# Nanobody edits at a helix and loop site on a bacterial acetyltransferase

An arginine projecting from a helix was the most distinctive residue of this site, offering both a positive charge and a long aliphatic stem to pack against. It belonged to the target, a bacterial GCN5-related N-acetyltransferase, and the binder was a nanobody (VHH). None of these nanobodies was made or assayed; all structures and binding effects were computed.

Target sequence: MNDIAITRSDNIDLLMFWRMKVLRCVFSIPEGEDTTELERSNRGYYEQHLADGSHIACTANVAGEVIGCGGICFYDEMPSPDNRDGRCAYLMNIYVSEPFRNQGVAKRIVRWLVGQALAQGVGKIYLETSDMARQLYGDLGFNYMKNMMKLEA

Starting nanobody: QLQLVESGGGLVQAGGSMRLSCAASGTVSSGLMGWHRQAPGKQRELVARILDESTYYDDSVKGRFTISRDNTKNTVYLQMNSLKVEDTAVYYCAAGENFNSLLKSDKADYWGQGTQVTVSS

A model of the two together, with the target as the first chain:
């Protein structure tokens, strides 16, 4: 019924629009707060990482309208028996407009992004989940990572 | 419960081609399917996998093998071209319940019975 298409995007203006929607939502950024430096930093991120392929971004589309987005970051760690080429992927910036939520759109975005990592042979795929999205990722096979620690600076 | 049935294996001359088929008894919920192989005396290894339109190949077969699927028949294929004696192995169709399957060389939730491919010089 809904013809949802997930497509790669390198259109930085479009990606920035959706990136700021995600940031405002996730960090509860007040309407009217000055986000100039944050926007500049994110635009610079896209300019560098889309160009060298270390970030792949997508949009979700219905009838020509963009209704969501997603992103995946690629990076290296030291090779080990658990990750022999040291390649890693990290999912970020997954968002679906409210009218289209609970219709499987986020799952479609995640499947698409995981597909990009699997096509490159990346076997170490991470994300940071919200409580609301935990079941979605669990159903796809993501598990909590034990023994990860963070230094709060 | 989900059954995978391979076909298409056999004997082929080096440099030749062969196509393997794997029919699934139902829809693979994750959409993740692939091919593994096990040469005599070696461990089973991932050859190729497919998730939707995304494909992955082991370096030893890249450029020579192609994985594809026909969702109307619940069937995945492995087209093998420019075959080498080193490709001789039992080839297994594999499927995953979720994305954790087929990330590692010897892990899958469902396995077929295997089909022998022998490449002679």

Numbering is sequential along each chain and follows no antibody scheme. Residues belong to the binder unless identified as the target's.

In the starting model, the arginine, target R111, formed a salt bridge with D52 in CDR2 and a hydrogen bond with the backbone of S30 in CDR1. CDR2 continued along the helix to its end, while CDR3 reached the region around target L140. Each variant was built on the baseline, the best design up to that point.

## CDR3 at target L140 and CDR2 at target L118

N98G left predicted affinity essentially unchanged, and the edit was not kept. In CDR3, N98 had rested against target L140 and G141, whereas glycine only grazed the latter. F99 lost its contact with target R111 and its backbone hydrogen bond to target L140 but reached target F142, and L103 left target L118. New hydrogen bonds, from Q43 to target R84 and from R49 to the backbone of target V122, may have offset the losses.

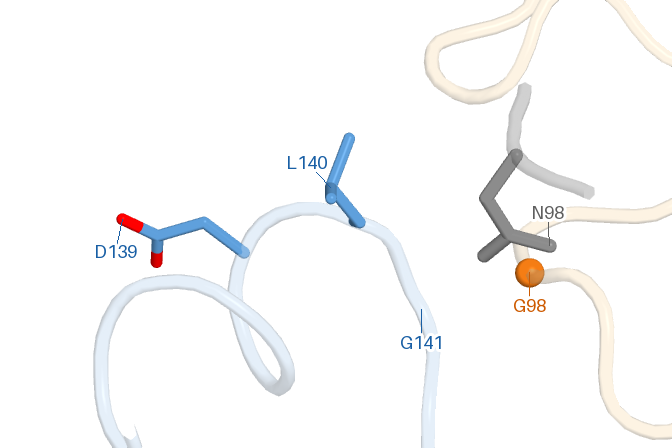
N98G beside target D139, L140 and G141, with the old side chain in gray, the new one in orange and target residues in blue. Only one of the repeated predictions is pictured each time, with dashes for its possible hydrogen bonds; only those that persist from model to model count as bonds in the text.

R49Y with T55F produced a large predicted loss, and both edits were dropped. R49 in CDR2 had lain against target L118 and hydrogen-bonded to its backbone, while T55 only brushed target A119. The variant could not be placed reliably on the target. A rigid tyrosine may have been unable to reproduce the reach of arginine, although the two edits were not separated.

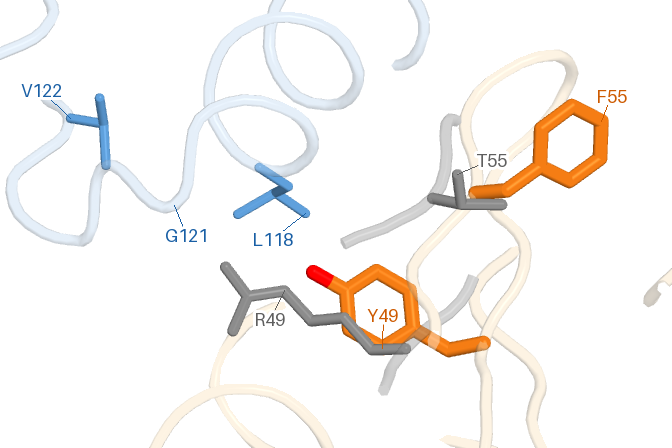
R49Y and T55F, shown with target L118, G121 and V122.

With F99S, predicted affinity fell sharply, so the baseline stood. F99 in CDR3 had nestled among target R111, V114 and L140, sharing a backbone-to-backbone hydrogen bond with the leucine. The serine variant had no dependable binding mode. Because serine retains the same backbone groups, the likelier cause was removal of the ring from this largely nonpolar patch.

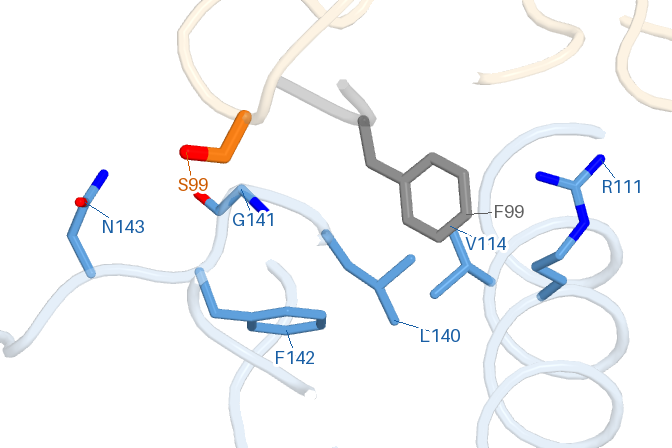
F99S overlaid on the baseline pose, among target R111, V114, L140 and F142.

The variant combining N98T and F99I underperformed in silico and was set aside. Both original residues had contacted target L140, and their replacements left the docking uncertain. Isoleucine is hydrophobic but branches close to the backbone, so it may have fitted poorly where a flat ring had lain. A contribution from the threonine could not be excluded.

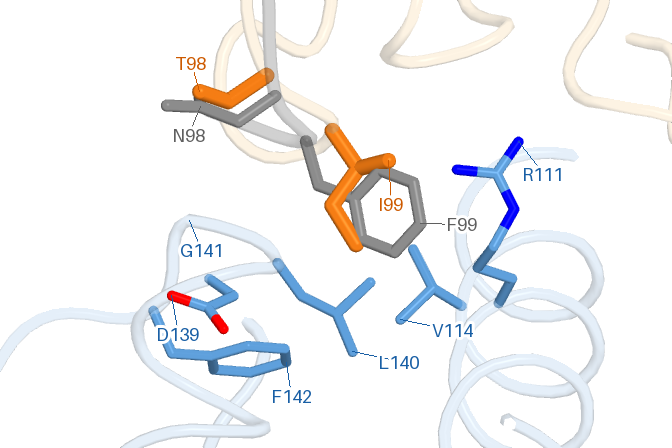
N98T and F99I near target R111, V114, L140 and G141.

## CDR2 along the end of the target helix

The modelled interface deteriorated severely with R49E, L51G and Y56H, and none was retained. Y56 had covered target A119, Q120 and G121, where the helix turns into a loop, and L51 had lightly touched the helix face. No reliable complex emerged. Glutamate cannot donate the hydrogen bond that R49 gave to the backbone of target L118, and the smaller residues at 51 and 56 offered less packing surface; any of these changes could have mattered.

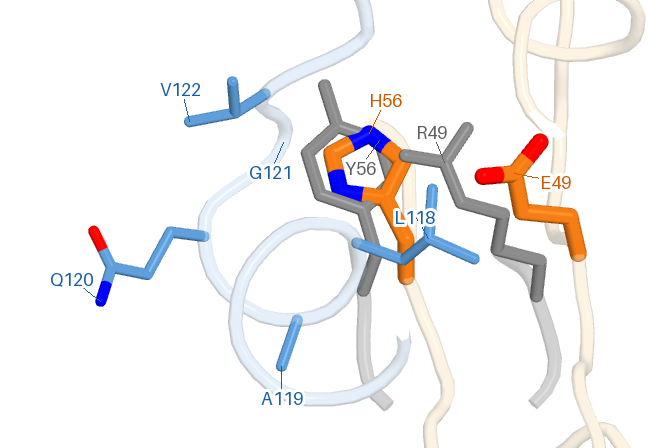
R49E and Y56H against target residues L118 to V122.

L51W with Y56W also had a strongly negative predicted effect, leaving the baseline in place. L51 had sat at the edge of contact with target R111, V114, G115 and L118, and Y56 at the helix end. The variant found no well-defined position, possibly because the bulky indoles held CDR2 away from the helix.

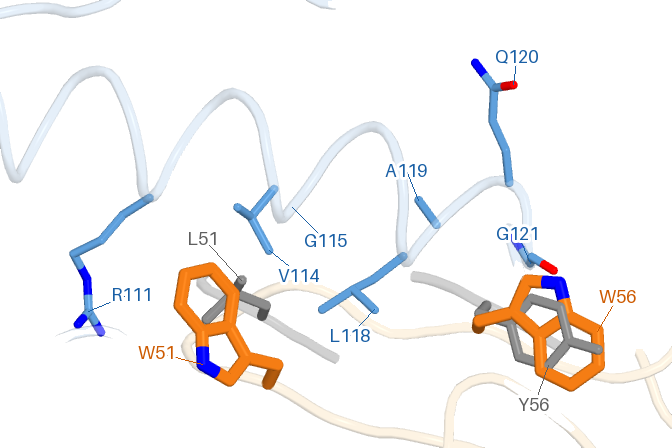
L51W and Y56W along target R111, V114, G115 and L118 to G121.

A variant carrying G31E, R49Y and Y56F underperformed by a wide margin in silico and was discarded. G31 in CDR1 had skimmed target R111, so a glutamate there might have paired with that charge, but there was no trustworthy pose in which to see it. The variant also gave up the arginine at target L118 and the hydroxyl of Y56. R49Y was shared with an earlier loss, which made it a suspect without isolating it.

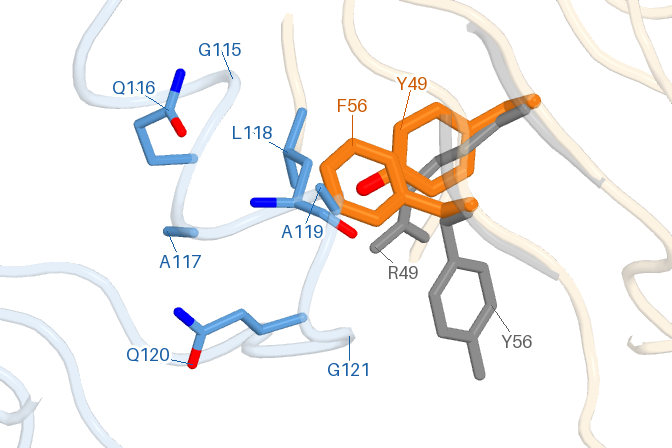
R49Y and Y56F superimposed on the baseline pose, with target residues G115 to G121.

## Target G141 and the neighbouring helix face

The predicted effect of N98R was neutral, and the baseline kept its asparagine. Arginine preserved the packing against target L140 and G141 and added a hydrogen bond to the backbone of target G138. That bond may have only repaid the cost of ordering a long, flexible side chain.

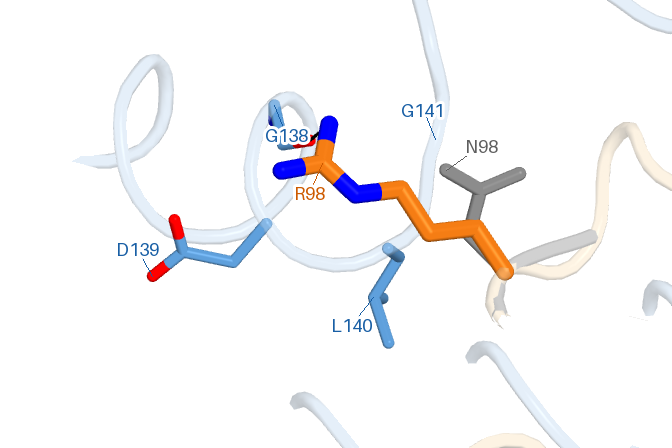
N98R alongside target G138, D139, L140 and G141.

N98I brought a predicted loss and was not adopted. Where asparagine had lain against target L140 and G141, the isoleucine variant gave no clear arrangement. Since both glycine and arginine had been tolerated, size alone was an unlikely explanation. A bulky, wholly nonpolar group may have been a poor match for the polar backbone nearby.

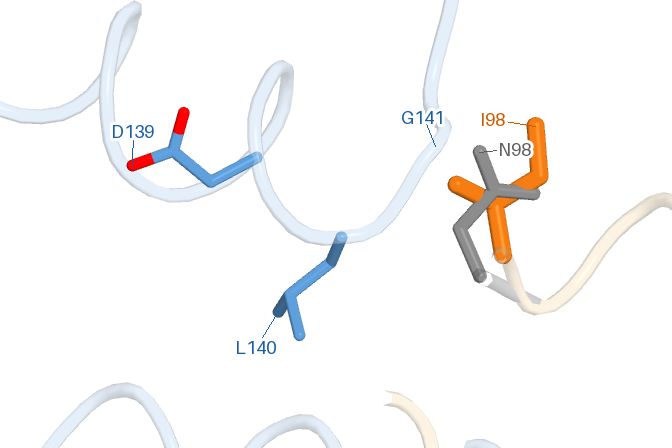
N98I next to target D139, L140 and G141.

Predicted affinity fell steeply with S30N and N98P, and the pair was rejected. Neither the hydrogen bond from S30 to target R111 nor the packing at position 98 could be assessed in the poorly defined complex. The S30 bond came from the backbone and could in principle have survived substitution. Proline restricts the backbone and may have distorted CDR3 beside F99, though it was not examined alone.

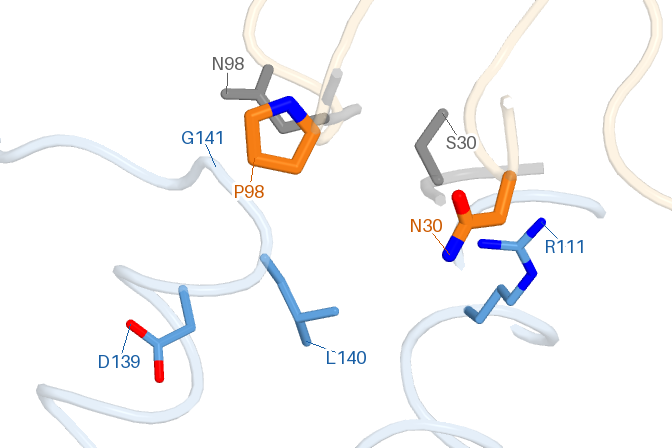
S30N and N98P with target R111, D139, L140 and G141.

Together, G31E, R49I and N98Y gave a large predicted loss, and the baseline was unchanged. The edits put a charge near target R111, removed the hydrogen-bond donor at target L118 and set a large ring beside target L140 and G141. With no credible pose, the contacts could not show which was responsible.

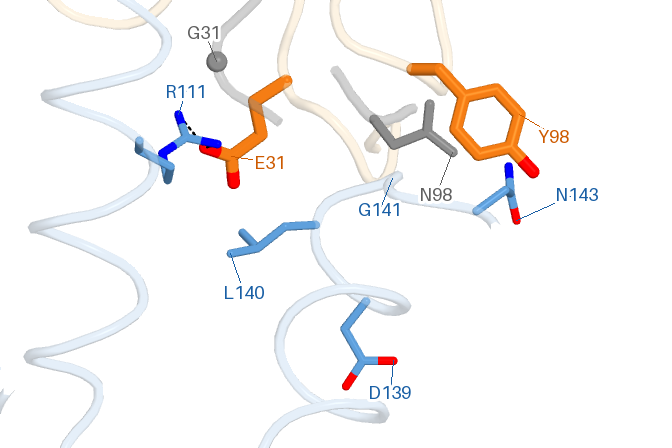
G31E and N98Y near target R111, L140, G141 and N143.

For S54G with N100V, the modelled interface deteriorated greatly, and neither edit was carried forward. S54 in CDR2 had fitted against target G115 and hydrogen-bonded to its backbone, whereas N100 in CDR3 made only glancing contact with target L140, G141 and N143. The variant's placement was unresolved. A helical glycine leaves its backbone accessible to a small hydroxyl-bearing partner, so removal of the serine was a plausible cause, although valine could also have disturbed CDR3.

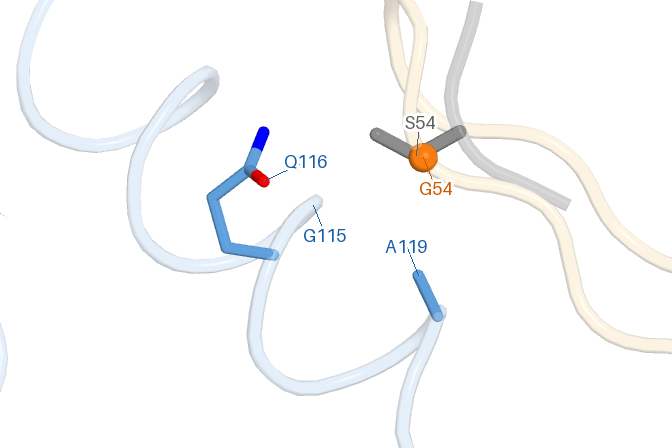
S54G facing target G115, Q116 and A119.

## The helix end and the flanks of CDR3

Y56R with N100R gave a large predicted gain and became the new baseline. Tyrosine had only packed against target A119, Q120 and G121; R56 lay along target L118, Q120 and G121 and hydrogen-bonded to the backbone of target A119. R100 remained as peripheral as the asparagine it replaced. Target L118 lost its hydrogen bond from R49 and its contact with L103.

Arginine suits the free carbonyls at the C-terminal end of a helix, so the contacts pointed toward position 56. The edits arrived together, however, and neither could be credited alone.

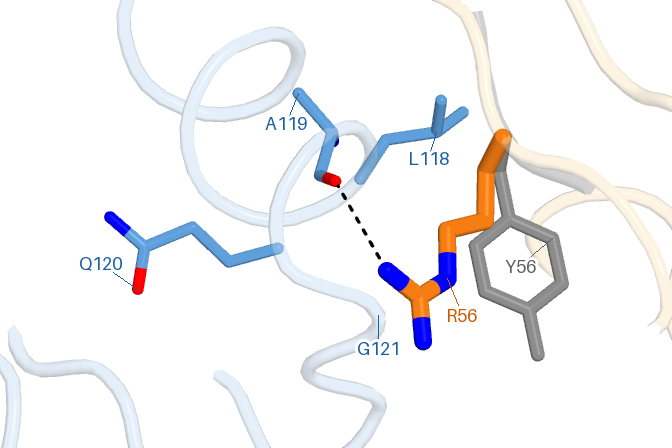
Y56R at target L118, A119, Q120 and G121.

Predicted affinity rose with the CDR3 edits G96A, N98T and K107A, and all three entered the baseline. T98 rested on target L140 and G141 as asparagine had, and binder positions 96 and 107 made no persistent target contact before or after. R100 now packed against target G141 and L102 against target V114, while S29 exchanged a backbone hydrogen bond to target R111 for a hydrogen bond to the target's own K107. The edited residues' contacts did not explain the gain, which may have reflected a change in loop shape.

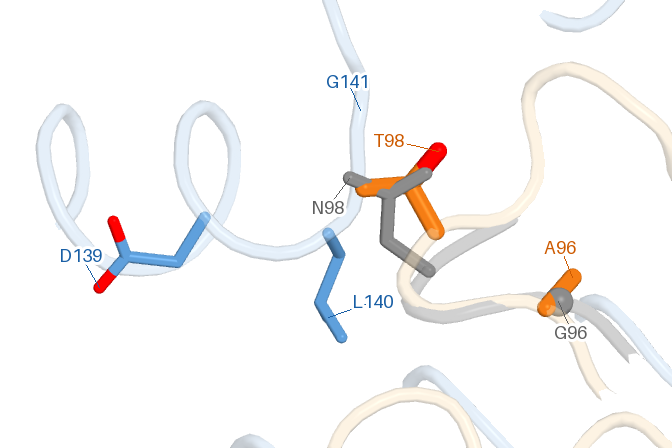
G96A and N98T, drawn with target D139, L140 and G141.

## The surface around target R111

F99L underperformed the updated baseline in silico, so phenylalanine stayed. Leucine kept the packing against target V114 and L140 and the backbone hydrogen bond, but no longer reached target R111. Contacts from S29 to target K107, L102 to target V114 and L103 to target G121 also disappeared, although R56 picked up packing against target Q120. An aliphatic side chain thus appeared able to hold the pose while filling the patch less fully than the ring.

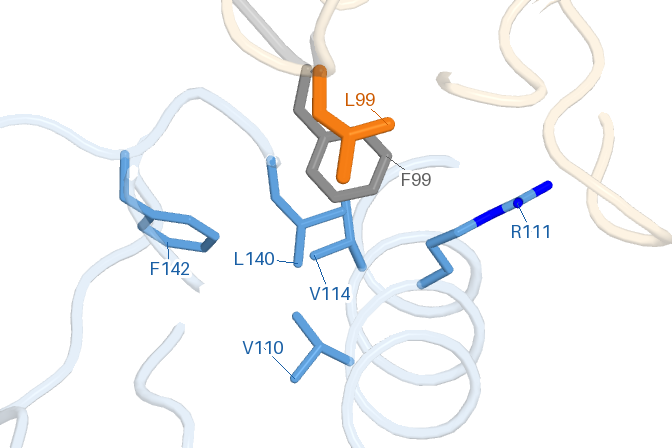
F99L among target V110, R111, V114, L140 and F142.

The predicted effect of L51D with F99R was strongly negative, and both were discarded. In this baseline L51 packed against target V114 and G115, and F99 against target R111, V114 and L140. The variant had no convincing docked structure. Both edits placed charges on a largely nonpolar surface, and R99 may also have been repelled by target R111.

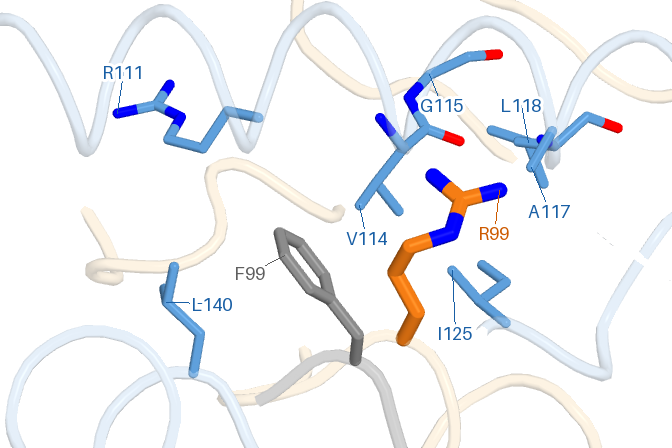
F99R laid onto the baseline pose, near target R111, V114, L118 and L140.

With D52S, the modelled interface improved, and the edit joined the baseline. The salt bridge to target R111 was lost, and serine settled against target W112 instead. Target R111 gained hydrogen bonds from the backbones of V28 and S29, as well as packing from L51. The smaller, neutral residue may have freed the arginine to engage CDR1, an exchange that can pay because a surface salt bridge competes with water.

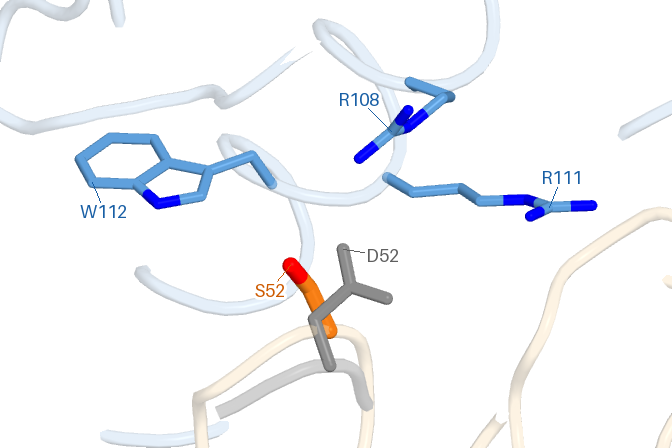
D52S beside target R108, R111 and W112.

E97W with F99W led to a large predicted loss and was not kept. E97 in CDR3 had scarcely met target D139, whereas F99 was by now surrounded by target R111, V114, L140 and F142. The variant could not be docked with any certainty. An indole may have been too large for the space around F99, but the tryptophan at 97 could also have disrupted the loop.

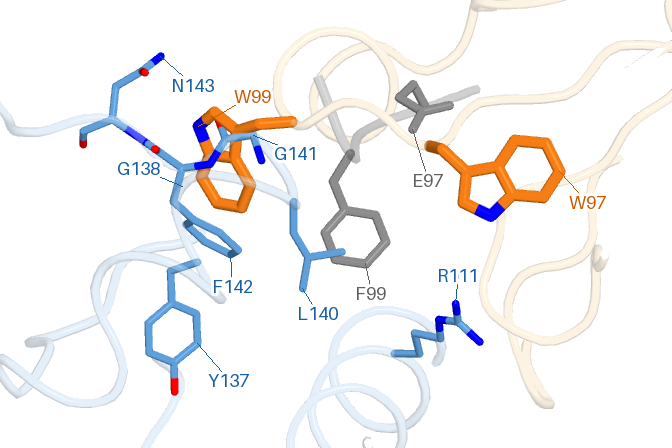
E97W and F99W overlaid on the baseline pose, with target R111, Y137, L140 and F142.

## The complete interface

The best design carried D52S, Y56R, G96A, N98T, N100R and K107A. It far outperformed the starting nanobody in silico, and its interface was predicted with confidence.

Final nanobody: QLQLVESGGGLVQAGGSMRLSCAASGTVSSGLMGWHRQAPGKQRELVARILSESTRYDDSVKGRFTISRDNTKNTVYLQMNSLKVEDTAVYYCAAAETFRSLLKSDAADYWGQGTQVTVSS

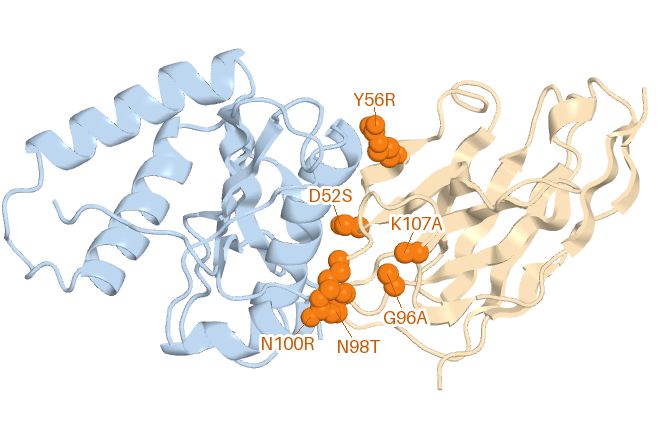
The whole final complex, with the target in pale blue, the binder in pale orange and side chains that differ from the start as orange spheres.

The predictions favored a nonpolar core built on phenylalanine at position 99, set among target R111, V114, L140 and F142. Serine and leucine each underperformed there, as did combinations containing isoleucine, arginine or tryptophan. L51, L102 and L103 extended this core across target V114 and L118 and into the following loop.

Around the core, the favored hydrogen bonds often involved a backbone. Target R111 was best met by the CDR1 backbone at positions 28 to 30, with a small, neutral serine at 52 in place of aspartate. E53 engaged target W112, and S54 bonded to target G115 and Q116. Arginines at 56 and 100 were favored as a pair, as was threonine at 98 together with alanines at 96 and 107.

Position 98 also tolerated glycine and arginine, but the predictions argued against isoleucine there. Every variant that replaced R49, L51 or S54 showed a large predicted loss, always alongside other edits. The models therefore favored keeping an arginine against target L118, a medium-sized hydrophobic residue on the helix face and a small hydroxyl at target G115, while avoiding new charges or oversized rings in the core.